Side-chain substitutions in a minibinder for baculoviral IAP repeat-containing protein 5

Our target is baculoviral IAP repeat-containing protein 5 from Pectinidae.

Target sequence: MGDDQEYFMHTEDERFNSFKKWPFKTGSCSPAKMAAAGFYHCPTKDAPDACKCFVCFKELEGWERSDNPWDEHRKHSSSCLFLNLDKPVEKLTMEEFIRLSMQIQKNRMIKKFASLKKEVEESAASVEATLESFRS

Starting binder: DLEEFLKEYKIELSEEEKDFLIEELKKTKKEIKEKIKQNAPAKEAHKIFKRFYKKIKKRVKNKKLREAFPNLMFLLFQ

In silico complex, binder last:
Amino acid sequence: MGDDQEYFMHTEDERFNSFKKWPFKTGSCSPAKMAAAGFYHCPTKDAPDACKCFVCFKELEGWERSDNPWDEHRKHSSSCLFLNLDKPVEKLTMEEFIRLSMQIQKNRMIKKFASLKKEVEESAASVEATLESFRS
Amino acid sequence: DLEEFLKEYKIELSEEEKDFLIEELKKTKKEIKEKIKQNAPAKEAHKIFKRFYKKIKKRVKNKKLREAFPNLMFLLFQ
């Protein structure tokens, strides 16, 4: 996935187009239904079915044909702004959409900071373990 | 402001690249203001943002700028 692909996942068409190697062509979690529920496909070697919401960035994997993407979205990220919109993104005014976009970027930054914080904490734990190993 | 943004994200640009960004920010900001006054739909914002990104990506070959693009877009609303 290119670094800039996710910048434009606010359109359902772009989310739909992200599902290139998706195993469930029909059913409750088809690409169209995943995209409608706010997900885009962001596969990795370890998680080929990984999907992420364009608003809250919650990443989910382990999808099954009978899964309902709206239900899974609510279950794992009940406070997501996408789930709480009172109208479809397509029916927002430009001003409303810009406000949503600003909140999306805030969420993106929070996720990046949380990930960086975790990496630093893991590194510090590794250093502490090494120092403990030097003691007798 | 653009200089503050570039310093925060450690982006090194030539003076020509900076001048281009300043002009594109100004033009795009004006277009956005006009569309908001017209109560334009979200589809118009999508078109404007995509066009702005494509112009920047084509004219300014800088990886750090591309990675910070969502933050660059905040300048459009100041």
């Amino acid at each position: 996935m290119g670094d800039d692909q996710e910048y434009f996942m606010h359109t359902e068409d772009e989310r739909f187009n992200s599902f290139k190697k998706w195993p469930f062509k029909t059913g409750s979690c088809s690409p169209a239904k995943m995209a409608a529920a706010g997900f885009y496909h962001c596969p990795t070697k370890d998680a080929p079915d990984a999907c992420k919401c364009f608003v809250c960035f919650k990443e989910l994997e382990g999808w099954e044909r009978s899964d309902n993407p709206w239900d899974e979205h609510r279950k794992h990220s009940s406070s997501c702004l996408f789930l709480n919109l009172d109208k479809p993104v397509e029916k927002l005014t430009m001003e409303e959409f810009i406000r949503l976009s600003m909140q999306i970027q805030k969420n993106r930054m929070i996720k990046k900071f949380a990930s960086l914080k975790k990496e630093v904490e893991e590194s510090a734990a590794s250093v502490e373990a090494t120092l403990e190993s030097f003691r007798s | 402001d653009l200089e503050e943004f570039l310093k925060e994200y450690k982006i090194e640009l030539s003076e020509e690249e900076k001048d281009f960004l300043i002009e594109e920010l100004k033009k795009t900001k004006k277009e956005i203001k006009e569309k908001i006054k017209q109560n334009a739909p979200a589809k118009e914002a999508h078109k404007i943002f995509k066009r702005f990104y494509k112009k920047i990506k084509k004219r300014v070959k800088n990886k750090k700028l591309r990675e910070a693009f969502p933050n660059l877009m905040f300048l459009l609303f100041q």

Every structure and binding outcome here is a computed prediction, with no affinity measurement behind it.

We begin with p.Glu44Lys/p.Tyr53Ala/p.Glu67Asp/p.Pro70Gly. In the starting binder, our reference, Glu44 grazes target Met94, while Tyr53 hydrogen-bonds to target Asp4 and lies against Tyr7 and Phe8. Binder Glu67 and Pro70 also meet target Tyr7. The mutant is predicted to bind less tightly than the reference. Ala53 keeps only target Phe8, and Asp67 and Gly70 merely brush Tyr7, so stripping cover from that ring may be the cost.

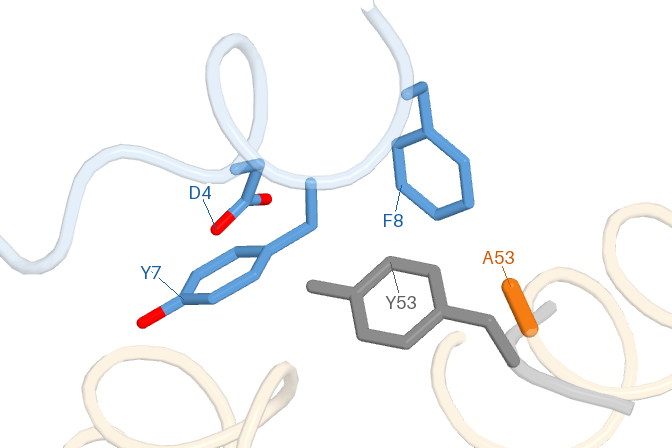
Position 53 in p.Tyr53Ala beside target Asp4, Tyr7 and Phe8, with the old side chain gray, the new one orange and target residues blue. Here and below, any dashes link polar atoms that lie close in one sampled model; the text goes by what most predictions agree on, which may be fewer bonds.

In p.Phe49Leu/p.Phe69Lys, the original rings rest on target Phe97 and Tyr7, respectively. The predicted binding call is a loss. Leu49 finds no steady partner, and Lys69 trades ring packing for a salt bridge with target Asp4, apparently a poor exchange.

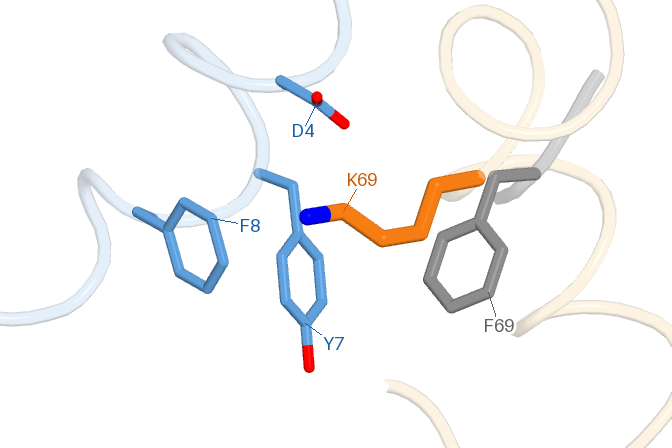
Substitution p.Phe69Lys with target Asp4, Tyr7 and Phe8.

Next comes p.Arg66Leu/p.Phe77Leu. Arg66 bonds to target Tyr7 through its backbone, and Phe77 sits against target Ile98 and Met102. Carrying these, the binder is expected to attach about as firmly, and the reference stays. Leu66 retains the backbone bond, which needs no arginine, and Leu77 supplies similar hydrophobic contact while also reaching target Ser101.

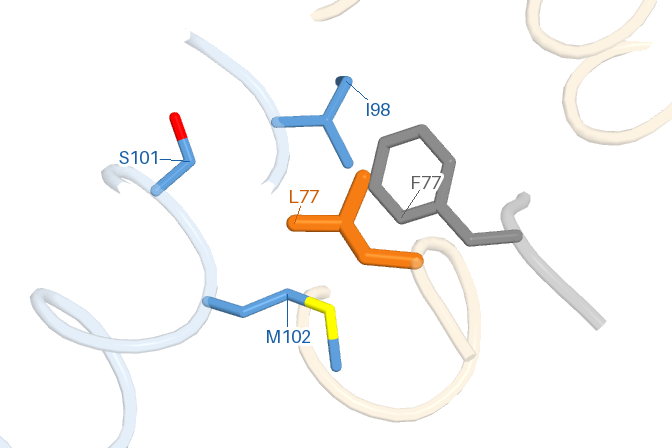
Substitution p.Phe77Leu with target Ile98, Ser101 and Met102.

Take p.Ala45Ile/p.Phe74Met. Ala45 nestles against target Met94 and Phe97, and Phe74 against target Met102 and Gln105. In the prediction, this pair leaves the binder holding less tightly. Ile45 keeps its partners, but binder residues 32, 35 and 40 lose their hold on target Met94, and Met74 makes only glancing contact. Crowding at 45 or the missing ring could be responsible.

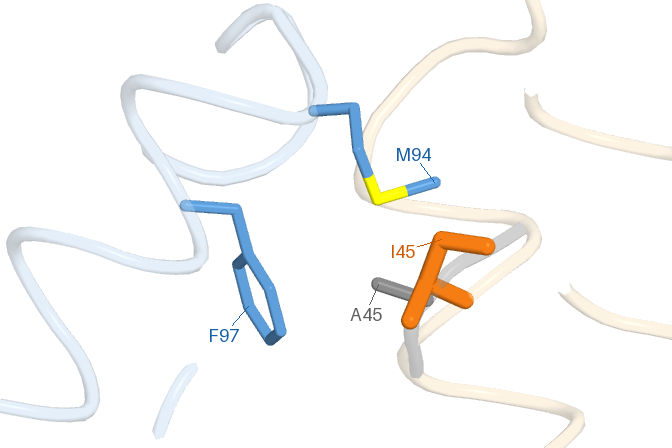
Substitution p.Ala45Ile with target Met94 and Phe97.

Now consider p.Pro41Gly/p.Ala45Asn/p.Lys57Met/p.Glu67Lys. Loop residue Pro41 skims target residues 92 to 94, Ala45 meets target Met94 and Phe97, Lys57 pairs with target Asp4, and Glu67 bonds to target Tyr7. Predicted binding is greatly diminished. No reliable bound arrangement emerges, so contacts cannot explain it, though a polar amide is plausibly unwelcome in the hydrophobic spot at 45.

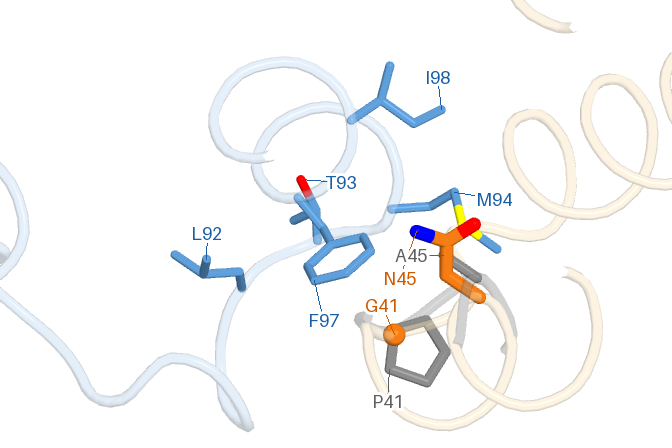
Substitutions p.Ala45Asn/p.Pro41Gly with target Leu92, Thr93, Met94, Phe97 and Ile98.

With p.Lys50Leu/p.Arg66Gln, we replace a lysine that lies on target Phe8 and forms a salt bridge with Glu14, plus the arginine whose backbone meets target Tyr7. The model shows a regression from the reference. Leu50 keeps the packing but cannot pair charges, and Gln66 loses steady contact. Either missing bond could matter.

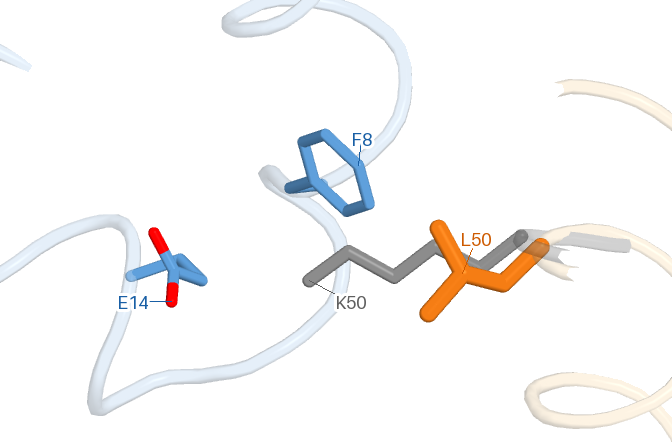
Substitution p.Lys50Leu with target Phe8 and Glu14.

Our next mutant is p.Ile36Ala/p.Glu67Ser/p.Pro70Gln/p.Phe74Gln. Ile36 brushes target Glu95 and Ile98, Glu67 and Pro70 engage target Tyr7, and Phe74 covers target Met102 and Gln105. This complex is predicted to be weaker than the reference. Gln70 reaches target Arg108, but Ser67 disengages and Gln74 loses target Met102. Bonds from binder residues 57, 66 and 71 also vanish, suggesting widespread loosening.

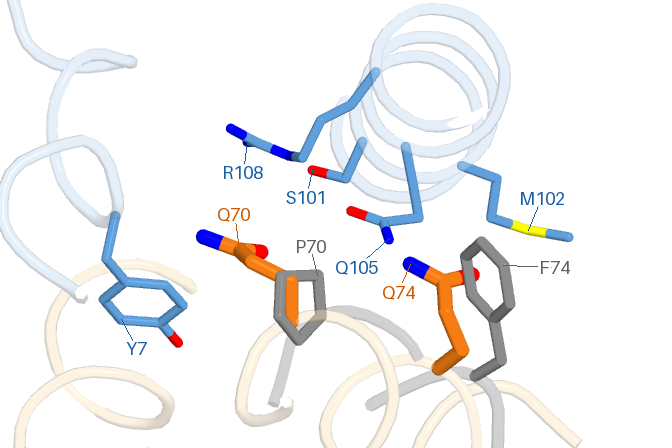
Substitutions p.Pro70Gln/p.Phe74Gln with target Tyr7, Ser101, Met102, Gln105 and Arg108.

In p.Ile36Tyr/p.Lys43Leu, we start from that lightly touching Ile36 and a Lys43 with no steady partner. The computed call is a gain, and this becomes the reference. Tyr36 settles on target Met94 and Leu43 on target Glu90. Binder His46 swaps its hydrogen bond from target His10 to Glu14 and adds packing on Phe8 and Phe97. Putting two underused positions to work probably outweighs the contacts that binder Ile32 and Ala40 give up.

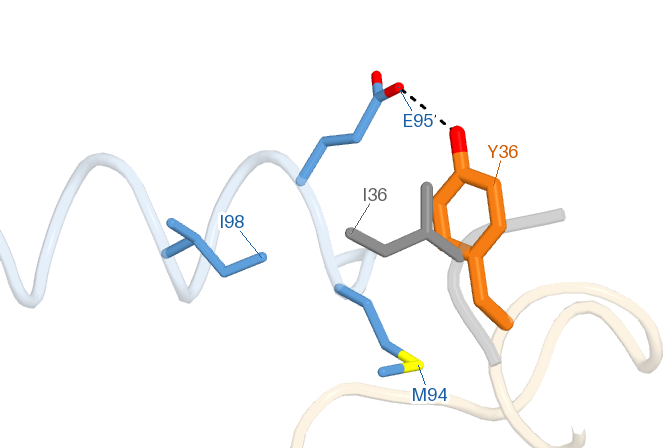
Substitution p.Ile36Tyr with target Met94, Glu95 and Ile98.

Then comes p.Arg66Trp/p.Glu67Ser/p.Asn71Glu/p.Phe74Gly, all in the fourth helix. The first two residues bond to target Tyr7, Asn71 bonds to target Gln105, and Phe74 spans target Ser101, Met102 and Gln105. The binder is expected to attach far less firmly. All those hydrogen bonds disappear and Gly74 has no lasting contact, which likely leaves this helix poorly anchored.

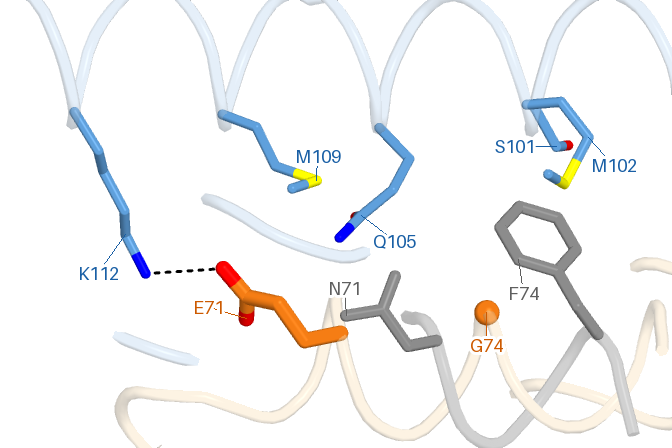
Substitutions p.Phe74Gly/p.Asn71Glu with target Ser101, Met102, Gln105, Met109 and Lys112.

Mutant p.Pro41Gln/p.Phe74Ala changes a proline that grazes target Glu90, Leu92 and Met94, along with the same Phe74. The model has it binding less tightly. Gln41 remains peripheral, while Ala74 falls out of contact and binder Asn71 releases target Gln105. The missing ring is the likelier cause.

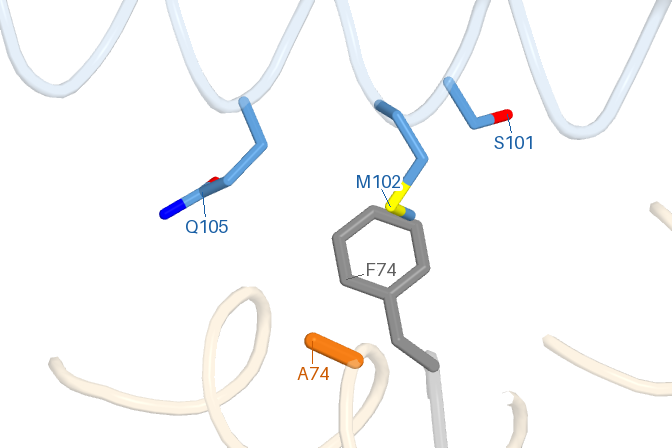
Substitution p.Phe74Ala with target Ser101, Met102 and Gln105.

We turn to p.His46Tyr/p.Phe69Trp. His46 lies among target Phe8, His10, Thr11 and Phe97 and bonds to Glu14, while Phe69 rests on target Tyr7 and Phe8. Predicted binding is enhanced, and both substitutions enter the reference. Tyr46 adds hydrogen bonds to the side chain and backbone of target His10, and Trp69 offers a broader ring to the same aromatic pair. Either could supply the gain.

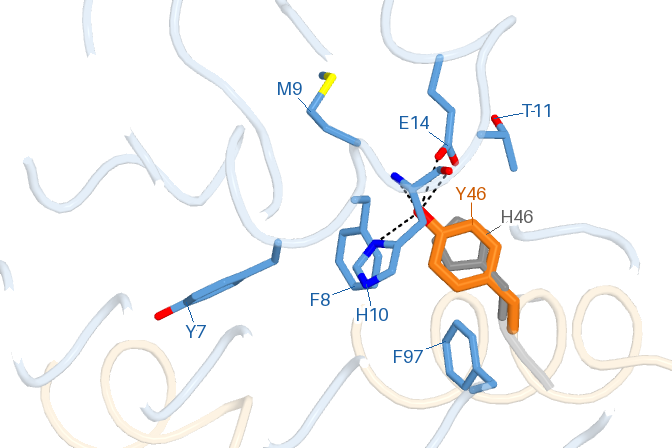
Substitution p.His46Tyr with target Tyr7, Phe8, Met9, His10, Thr11, Glu14 and Phe97.

In p.Tyr36Ser/p.Glu67Asp, the tyrosine starts against target Met94, with a hydrogen bond to Glu95, and Glu67 has its backbone bond to target Tyr7. The prediction is a step back from the reference. Ser36 scarcely reaches target Met94, and Asp67 loses its bond and sits near the like charge of target Asp3. Both shorter side chains plausibly contribute.

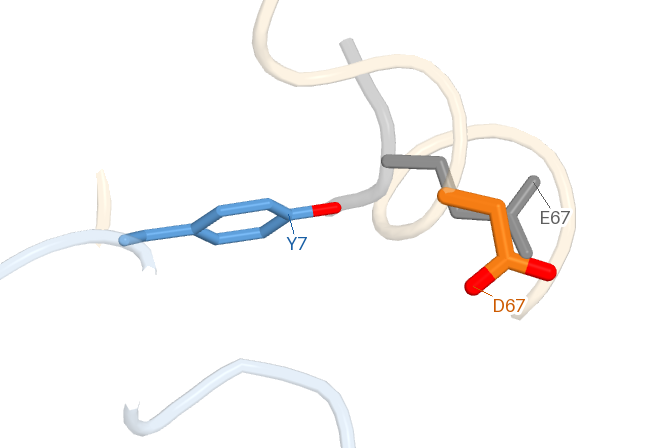
Substitution p.Glu67Asp with target Tyr7.

Consider p.Lys35Phe/p.Tyr53Phe. Lys35 only skims target Met94, while Tyr53 bonds to target Asp4 and contacts Tyr7 and Phe8. The modelled complex is far weaker than the reference. Phe35 gains packing on target Met94, but Phe53 loses the Asp4 bond and the Tyr7 contact, and binder residues 66 and 67 release target Tyr7 too. The hydroxyl may organize this corner, although it is not tested alone.

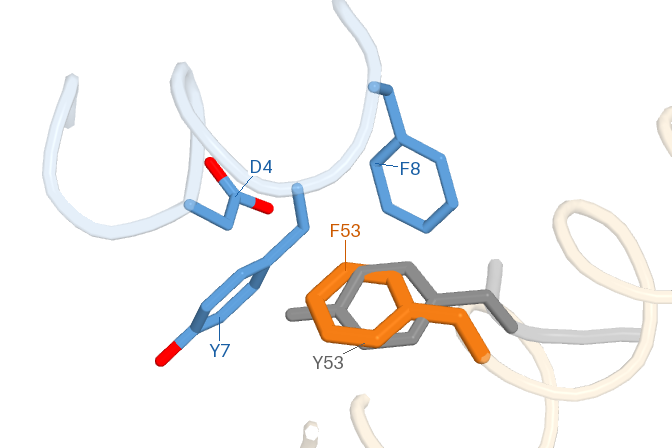
Substitution p.Tyr53Phe with target Asp4, Tyr7 and Phe8.

Next is p.Pro41Tyr/p.Lys57Tyr/p.Trp69Val/p.Met73Ser. Pro41 and Met73 touch the target lightly, Lys57 forms a salt bridge with target Asp4, and Trp69 covers target Tyr7 and Phe8. The predicted call is a large loss. Tyr41 stays marginal, Tyr57 meets target Asp4 without a charge, and Val69 and Ser73 have no steady partners. Losing the bridge and the large ring probably matters most.

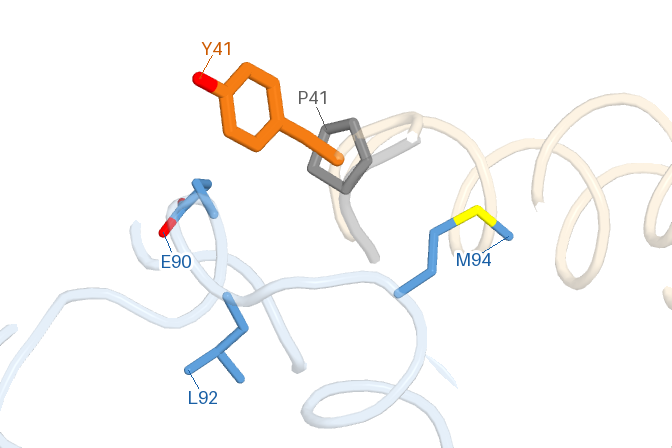
Substitution p.Pro41Tyr with target Glu90, Leu92 and Met94, the old binder superimposed on the new pose.

With p.Lys35Val/p.Met73Tyr, we alter two residues that just graze target Met94 and Ser101, respectively. The binder is predicted to attach much less firmly. Yet Val35 now presses on target Met94, and Tyr73 hydrogen-bonds to target Ser101. Binder Leu43 does leave target Glu90, but the contacts hardly explain so large a drop.

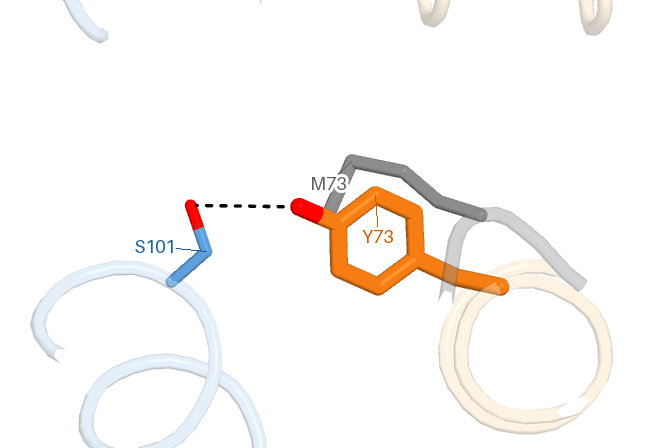
Substitution p.Met73Tyr with target Ser101.

Now take p.Leu43Ile/p.Tyr46His/p.Phe49Leu/p.Phe77Tyr. Leu43 rests on target Glu90, Tyr46 bonds to target His10 and Glu14, Phe49 meets target Phe97, and Phe77 meets target Ile98. The model has this mutant binding more tightly, and it becomes the reference. Ile43 adds a backbone-to-backbone hydrogen bond with target Glu90, which may help. His46 keeps the bond to target Glu14, Leu49 touches only lightly, and Tyr77 stays on target Ile98. No substitution earns sole credit, but neither Tyr46 nor Phe49 appears essential.

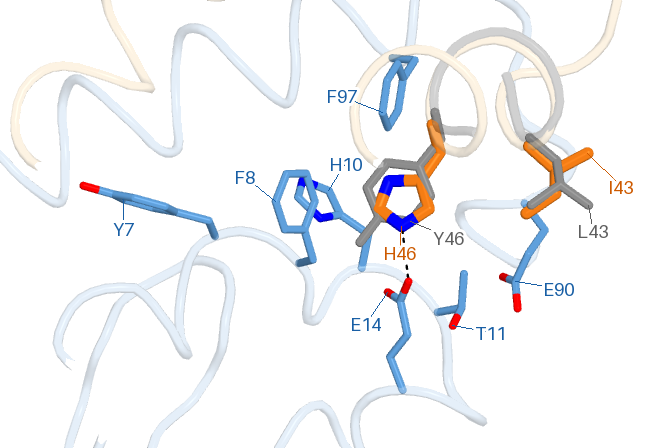
Substitutions p.Tyr46His/p.Leu43Ile with target Tyr7, Phe8, His10, Thr11, Glu14, Glu90 and Phe97.

In p.Tyr36Asp/p.Tyr53Trp, one tyrosine lies on target Met94 and the other engages target Asp4, Tyr7 and Phe8. Predicted binding is sharply diminished. Asp36 still meets target Met94, though a carboxylate likely suits it poorly, and Trp53 retains only target Phe8. Aromatic bulk alone seems insufficient at 53.

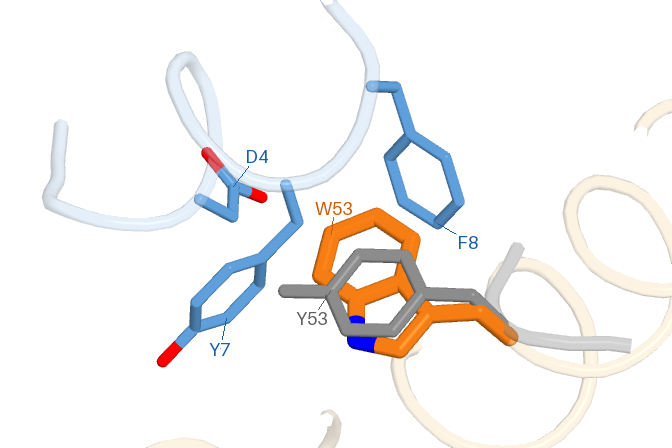
Substitution p.Tyr53Trp with target Asp4, Tyr7 and Phe8.

The best design therefore carries p.Ile36Tyr/p.Lys43Ile/p.Phe49Leu/p.Phe69Trp/p.Phe77Tyr. It has a confidently modelled interface and is predicted to bind far better than the starting binder.

Final binder: DLEEFLKEYKIELSEEEKDFLIEELKKTKKEIKEKYKQNAPAIEAHKILKRFYKKIKKRVKNKKLREAWPNLMFLLYQ

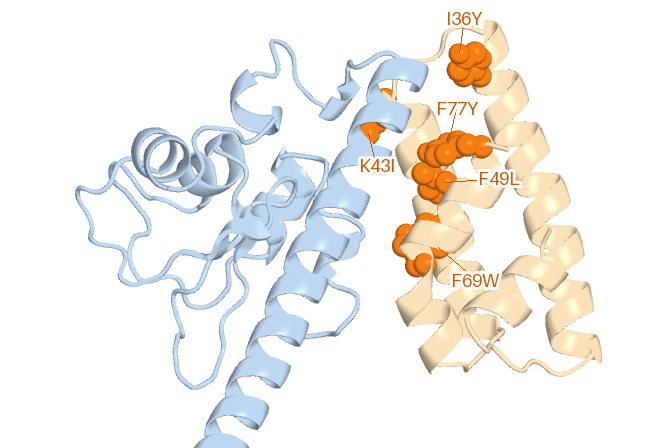
The whole final complex, with the target pale blue, the binder pale orange and side chains that differ from the start as orange spheres.

So what does this target want? Remembering that substitutions always come in groups here, the predictions favor a binder that covers two patches. Around target Asp4, Tyr7, Phe8 and Glu14, they favor tyrosine at binder position 53, a large aromatic at 69, histidine or tyrosine at 46, and lysines at 50 and 57 for the acids. Backbone bonds from 66 and 67 hold target Tyr7, with Glu67 and Pro70 best retained.

Along target Glu90 to Gln105, they favor tyrosine at binder position 36, isoleucine or leucine at 43, a small alanine at 45, asparagine at 71 and phenylalanine at 74, while 77 tolerates leucine or tyrosine. They argue against shrinking the rings at 53, 69 and 74, removing the salt bridges, enlarging Ala45, or making Lys35 hydrophobic, even where that adds a contact.